# Designing a nanobody against a bacterial NAD-binding protein

The target, a bacterial NAD-binding protein or one domain of it: MVKLSGNFLIASVIESLGEAMALAEKGGIDRHQYLDILTSTLFGAPIYKTYGALIAERKFQPAGFAAPLGQKDIRLVLAAAEALQVPLPLASLLRDRFLSLLAHGGEELDWSAIGDLPGRDAGLDTITSASSHGFLSARENAR

The starting nanobody: EVQLVESGGGLVQAGGSLRLSCVASGIDISGSFLAWYRQPPGNERDWVATIYASIINYADSVKGRFTVSRDNAKNTLYLQMNSLEPEDTATYYCWDLFDFIWGQGTLVTVSS

Backbone model:
Amino acid sequence: MVKLSGNFLIASVIESLGEAMALAEKGGIDRHQYLDILTSTLFGAPIYKTYGALIAERKFQPAGFAAPLGQKDIRLVLAAAEALQVPLPLASLLRDRFLSLLAHGGEELDWSAIGDLPGRDAGLDTITSASSHGFLSARENAR
Amino acid sequence: EVQLVESGGGLVQAGGSLRLSCVASGIDISGSFLAWYRQPPGNERDWVATIYASIINYADSVKGRFTVSRDNAKNTLYLQMNSLEPEDTATYYCWDLFDFIWGQGTLVTVSS
């Protein structure tokens, strides 16, 4: 229970960082500067520094924890939540994030690659060749 | 089951060096989220360093003096500690984030 709920919390941090970075970037703030501000002030815990760096740099390979393993943990936490009648709306969001990532060939990426999806949904990865550096390049190489 | 075993602690004079080891079993450290923490006598555990994939982060108090590395063949995480100061005196712990496992710790004492 502790490990499973802890991994749910980590995935939630990854999601919130991805959303916050996408918002900041669309607002004209460099995402590396934004992360530096966060991690030097209120968000100095190792998990923000580590996953923030992976998301900001888009370094999802080699995977430290592969996306299918993250998907499995979210599936398991949702099953436990249903059995105990504990609503987890955020876990339902994370389930769809992993479905989207894996549907686009992200199975060899680190699970923090779900943190790149908010920027992609906001159009950051599809507008210019400089912004087309994305997690899906691993899918093209896997062919 | 996952186990972490720290070793390499001891007594050292200020300015000296030590290398701590954390031997892992039940996991492959090359894909793990690992950290070093330390607990000074009578104080709370403080974060020292984290290693995950290609990303290594250090606490400001140890940056430039401590180096994390790993040997995947030996499934071992290292903490090289240089230019040791008396305030580095603590029990040092290895931590596995994904399994929520601590090692038992190894004591480092830095004398002036």

The site combines helical target residues, including Lys3, Ile10 and the stretch from Pro46 to Leu54, with loop residues such as Gly64, Phe65 and Asp110. The nanobody binder meets it with all three CDR loops and framework Trp47. Numbering is sequential along each chain.

All structures and binding effects here are computed estimates that experiments would have to confirm. Each design is built on, and compared with, the best so far, called the parent. Mutations are always in the binder.

## 1. Thr50Arg + Leu97Thr

Binder Thr50 (CDR2) grazes target Pro46 and Thr50, while Leu97 (CDR3) rests on target Ile10. One would expect this variant to bind far more weakly, and it is dropped. No reliable pose emerges. Arginine may crowd the helix, or threonine may offer too little nonpolar surface.

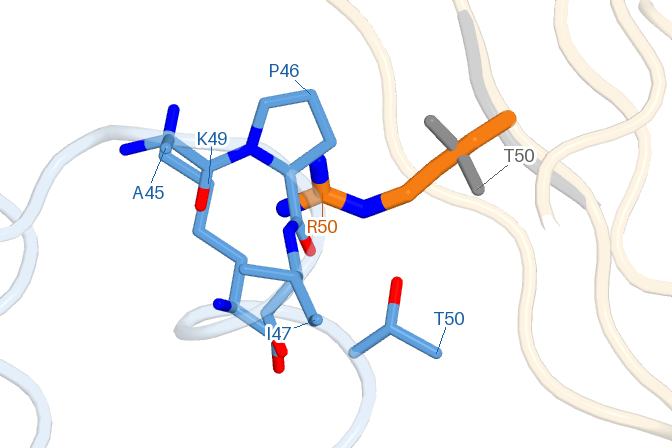
Thr50Arg overlaid on the parent's pose near target Pro46 and Thr50, with the old side chain gray, the new one orange and target residues blue. The close-ups each come from a single predicted structure, whose polar contacts are dashed; a bond that most other predictions lack is treated as absent in the text.

## 2. Asn57Glu + Phe98Met

Binder Asn57 (CDR2) hydrogen-bonds to target Thr50, and Phe98 (CDR3) lies against target Ile10, Phe65 and Trp111. Predicted affinity falls sharply, so the parent stays. Without a trustworthy pose, the new charge and the lost ring both remain suspects.

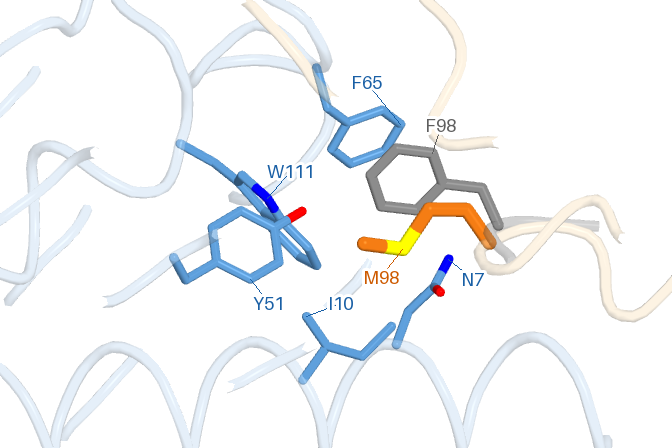
Phe98Met overlaid on the parent's pose, with target Ile10, Phe65 and Trp111.

## 3. Tyr52Arg + Asn57Gln

Binder Tyr52 (CDR2) packs against target Thr50, Tyr51, Leu54, Gly64 and Asp110, and hydrogen-bonds to Asp110 and the Phe65 backbone. Asn57 bonds to target Thr50. Swapping in this pair leaves a much weaker predicted binder, which is discarded. Its placement is uncertain, but arginine probably cannot reproduce the ring's fit.

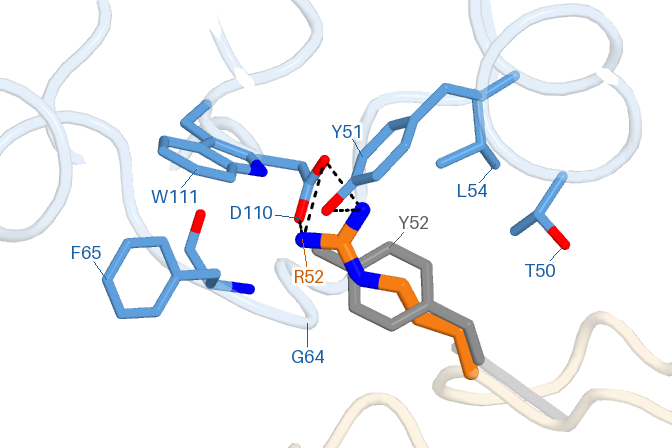
Tyr52Arg among target Tyr51, Leu54, Phe65 and Asp110.

## 4. Gly31Thr

Binder Gly31 (CDR1) only brushes target Gly64 and Phe65. Per the model, binding improves, and this becomes the parent. Thr31 adds a light touch on target Ala63, and binder Thr50 settles against target Pro46. Such small changes hardly explain the gain, though threonine may stiffen the loop.

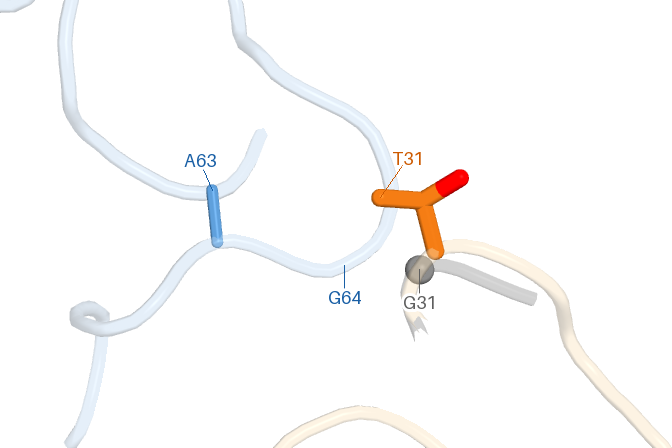
Gly31Thr beside target Ala63 and Gly64.

## 5. Tyr52Pro

Binder Tyr52 bridges the target's Thr50–Leu54 stretch and its loop residues Phe65 and Asp110. The proline variant is expected to bind far more weakly and is dropped. No dependable pose remains. This lone mutation suggests that the ring and its hydrogen bonds matter, although proline could also distort CDR2.

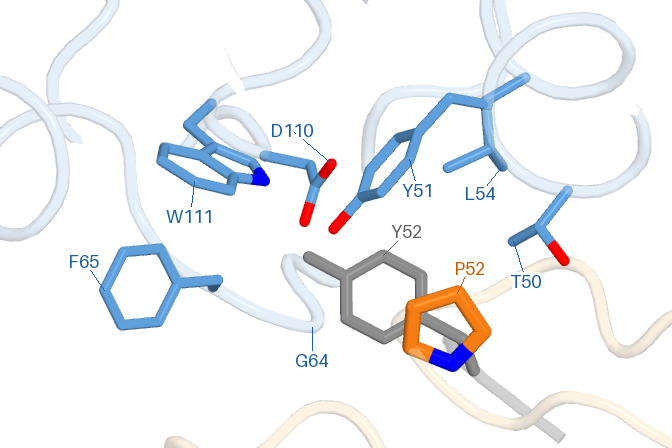
Tyr52Pro among target Tyr51, Leu54, Phe65 and Asp110.

## 6. Phe33Ile + Ser54Glu

Binder Phe33 (CDR1) covers target Ile47, Thr50 and Tyr51, while Ser54 (CDR2) skims target Leu54 and Lys59. Computed affinity drops steeply, and the parent stays. The complex cannot be placed with confidence, but losing the broad aromatic face is a plausible cause.

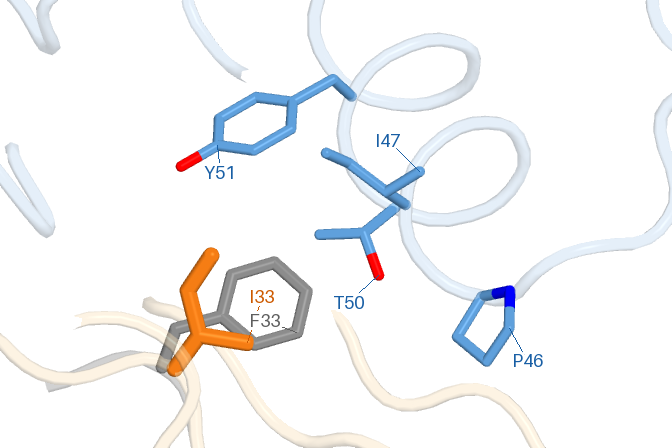
Phe33Ile near target Ile47, Thr50 and Tyr51.

## 7. Phe33Ile + Leu97Ile

Binder Phe33 sits on target Ile47, Thr50 and Tyr51, and Leu97 on target Ile10. These isoleucines give a much weaker predicted binder, which is set aside. Ile33 reaches only target Thr50, and Ile97 shifts to target Ile47. Binder Thr50 and Ile55 also lose packing, suggesting that the surrounding interface loosens.

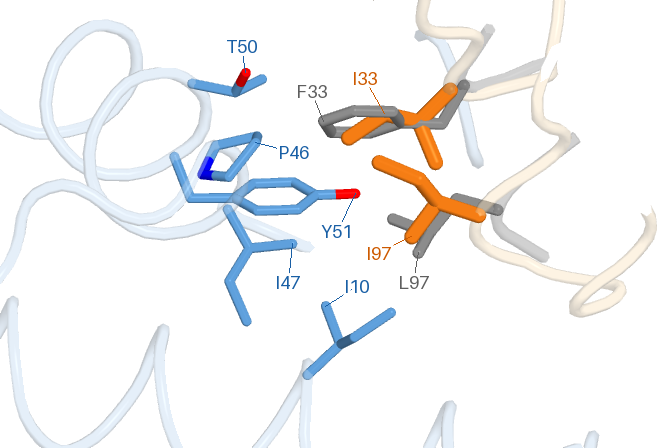
Phe33Ile + Leu97Ile with target Ile10, Ile47, Thr50 and Tyr51.

## 8. Thr31Asn + Phe33Leu

Binder Thr31 lightly touches target Ala63 through Phe65, and Phe33 spans target Ile47, Thr50 and Tyr51. Modelled binding moves far downward, so neither is kept. Asn31 loses its touch on target Phe65, and Leu33 retains only target Tyr51. Binder Tyr52 gains packing on target Phe65, but binder Thr50 and Ile55 loosen again. Aliphatic side chains seem too small at position 33.

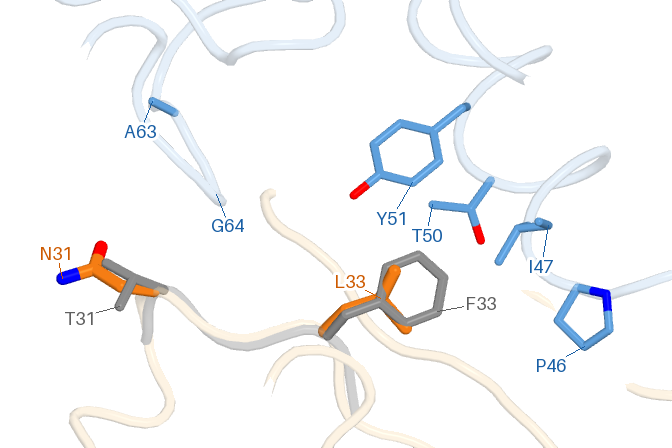
Thr31Asn + Phe33Leu with target Thr50, Tyr51, Ala63 and Gly64.

## 9. Ser54Asp + Phe98Tyr

Binder Ser54 lies just within reach of target Leu54 and Lys59, and Phe98 contacts target Ile10, Phe65 and Trp111. One would expect weaker binding from this pair, and the parent stays. Yet Asp54 forms a salt bridge with target Lys59, and Tyr98 keeps its packing while hydrogen-bonding to target Tyr51 and Trp111. The contacts do not explain the loss; stripping water from polar groups may cost more than the bonds repay.

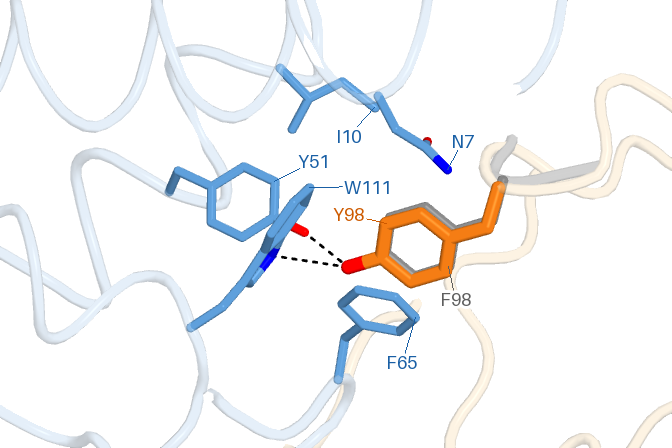
Phe98Tyr among target Ile10, Tyr51, Phe65 and Trp111.

## 10. Ile55Leu + Leu97Ile + Phe98Trp

Binder Ile55 (CDR2) packs against target Thr50, Ala53 and Leu54. Leu97 and Phe98 share target Ile10, with Phe98 also meeting Phe65 and Trp111. Predicted affinity decreases greatly, and the design is dropped. No convincing pose is found. Tryptophan may be too bulky, though any of these mutations could be responsible.

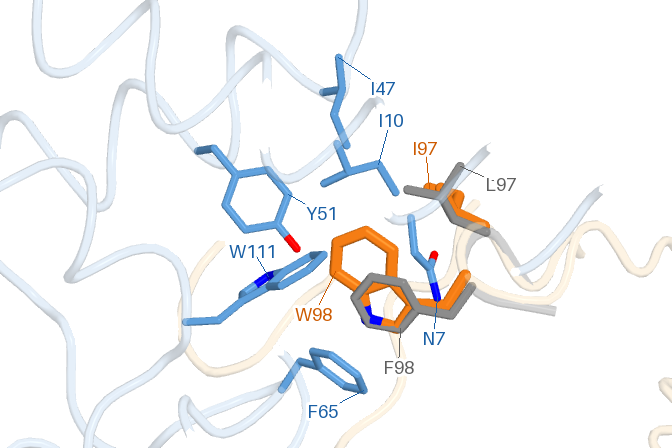
Leu97Ile + Phe98Trp overlaid on the parent's pose near target Ile10, Phe65 and Trp111.

## 11. Ala53Leu + Phe98Leu

Binder Ala53 (CDR2) scarcely reaches target Pro62 and Gly64, while Phe98 rests on target Ile10, Phe65 and Trp111. Swapping in both leucines yields a stronger predicted binder and a new parent. Leu53 packs against target Ala63 and Gly64. Leu98 keeps target Phe65 and bonds through its backbone to target Asn7. Binder Asn57 now leans on target Lys49, while Leu97 leaves target Ile10. Better coverage of the target loop or a reseated CDR3 could account for the gain.

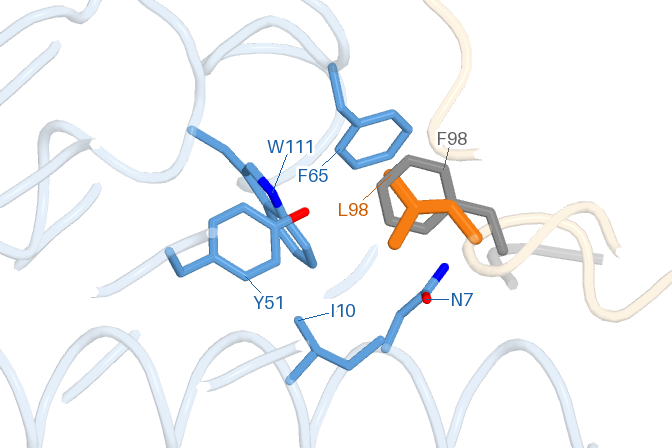
Phe98Leu with target Asn7, Ile10, Phe65 and Trp111.

## 12. Leu53Ser + Ile56Ala + Asp99Asn

Binder Leu53 covers target Ala63 and Gly64, Ile56 (CDR2) has no stable target contact, and Asp99 (CDR3) forms a salt bridge with target Lys3. Per the model, binding declines, so the parent stays. Ser53 hydrogen-bonds to the target's Pro62 backbone and Asn99 to Lys3, while Ala56 remains uninvolved. Binder Tyr52 and Asn57 gain hydrogen bonds, but Thr31 and Ile55 lose packing. Polar contacts again seem an unreliable route to improvement.

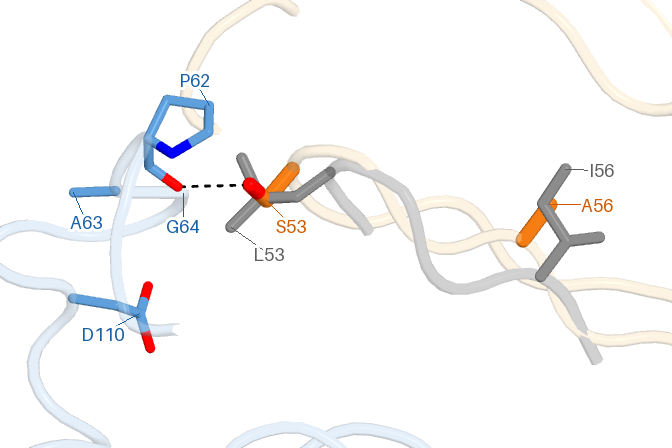
Leu53Ser + Ile56Ala near target Pro62, Ala63 and Gly64.

## 13. Tyr52His + Leu97Asn + Leu98Phe

Binder Tyr52 makes its broad network around target Tyr51 and Asp110, Leu97 grazes target Ile47, and Leu98 engages target Asn7 and Phe65. The variant is expected to bind much more weakly and is discarded. His52 keeps only packing on target Thr50 and Gly64. Asn97 brushes target Asn7 and Ile10, while Phe98 meets target Tyr51, Phe65 and Trp111 without the backbone bond. Losing tyrosine is the likeliest cause, given the earlier replacements there.

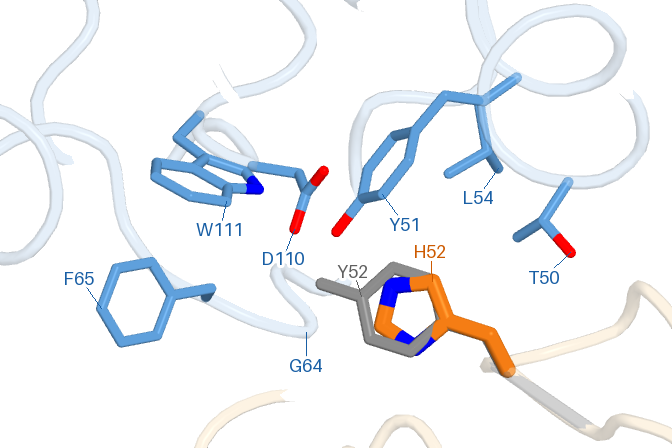
Tyr52His with target Thr50, Gly64, Phe65 and Asp110.

## 14. Leu97Phe + Leu98His + Asp99Asn

Binder Leu97 hardly reaches target Ile47, Leu98 contacts target Asn7 and Phe65, and Asp99 pairs with target Lys3. Computed affinity increases, making this the parent. Phe97 packs against target Pro46 and Ile47. His98 preserves the leucine's contacts and hydrogen-bonds to target Tyr51, while Asn99 bonds to target Lys3. The added nonpolar surface may help, though credit cannot be divided. The salt bridge appears dispensable here.

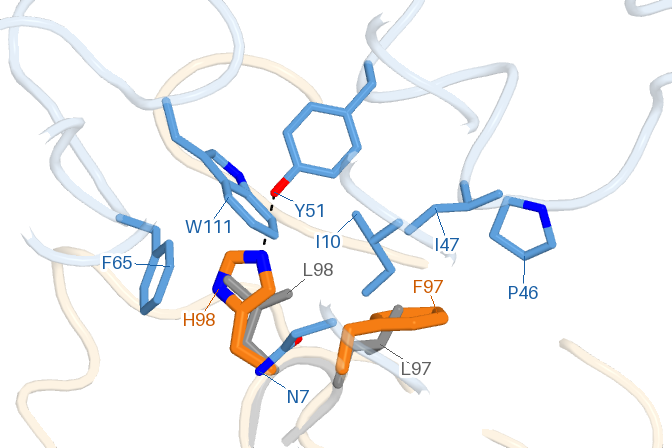
Leu97Phe + Leu98His with target Asn7, Pro46, Ile47, Tyr51 and Phe65.

## 15. Thr50Pro + Phe100Trp

Binder Thr50 rests on target Pro46, and Phe100 (CDR3) on target Lys3, Gly6 and Ile10. These swaps give a stronger predicted binder and are carried forward. Pro50 stays on target Pro46. Trp100 gives up target Ile10 but hydrogen-bonds to Asn7, and binder Trp47 gains packing on target Lys49. An indole's ability to both pack and donate a hydrogen bond may contribute, as may proline's rigidity.

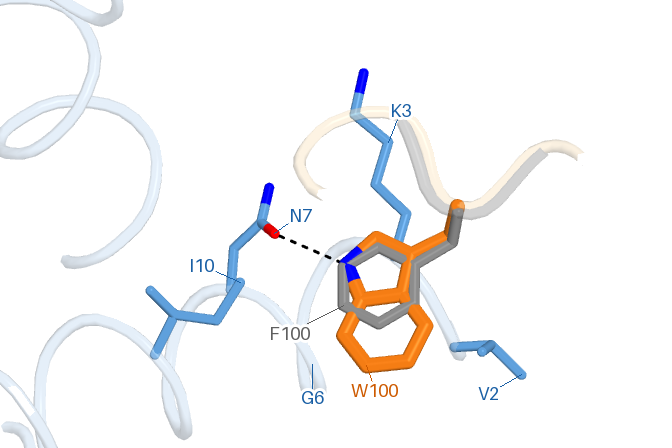
Phe100Trp beside target Lys3, Gly6, Asn7 and Ile10.

## 16. Phe33Trp

Binder Phe33 still covers target Ile47, Thr50 and Tyr51. Modelled binding moves downward, and phenylalanine stays. Trp33 keeps those contacts, reaches target Ile10 and hydrogen-bonds to target Thr50. However, binder Ile55 loses target Thr50 and Phe97 loses target Ile47, so the larger ring probably displaces its neighbours.

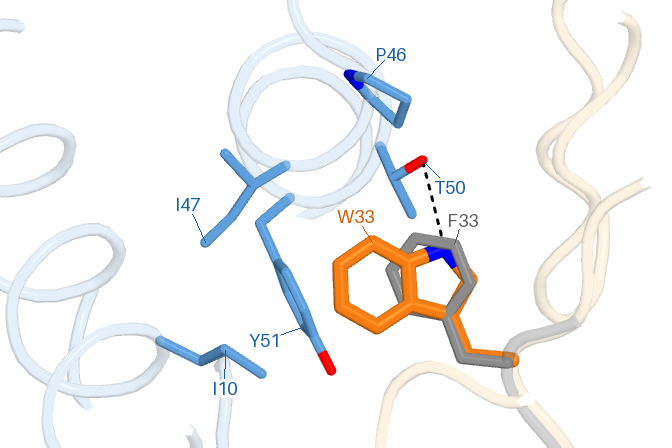
Phe33Trp among target Ile10, Ile47, Thr50 and Tyr51.

## What this target wants

Design 15 is the best overall, with a confidently modelled interface and far stronger predicted binding than the start. It carries Gly31Thr + Thr50Pro + Ala53Leu + Leu97Phe + Phe98His + Asp99Asn + Phe100Trp.

Its sequence: EVQLVESGGGLVQAGGSLRLSCVASGIDISTSFLAWYRQPPGNERDWVAPIYLSIINYADSVKGRFTVSRDNAKNTLYLQMNSLEPEDTATYYCWDFHNWIWGQGTLVTVSS

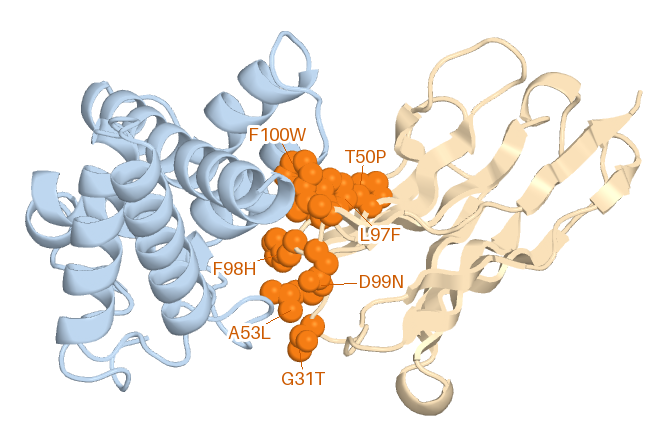
The final complex, with the target pale blue, the binder pale orange and side chains that differ from the start as orange spheres.

The predictions favor keeping binder Tyr52, whose ring and hydrogen bonds link the target helix to Phe65 and Asp110, and binder Phe33, which seems the best-sized side chain for target Ile47, Thr50 and Tyr51. Around them, they favor nonpolar packing: binder Trp47, Pro50 and Phe97 near target Pro46, Ile55 against target Leu54, and Thr31 and Leu53 on the target's Gly64 loop.

In CDR3, the favored design has a compact His98 bonding to target Asn7 and Tyr51, a polar Asn99 facing target Lys3, and a large Trp100 over target Gly6. Apart from Thr31, all the retained mutations arrived in groups, so their individual worth is uncertain.

The predictions argue against replacing binder Tyr52, shrinking or enlarging Phe33 and, more tentatively, putting rings larger than phenylalanine's or a tyrosine at position 98. They also warn against buying hydrogen bonds or salt bridges at the expense of neighbouring packing.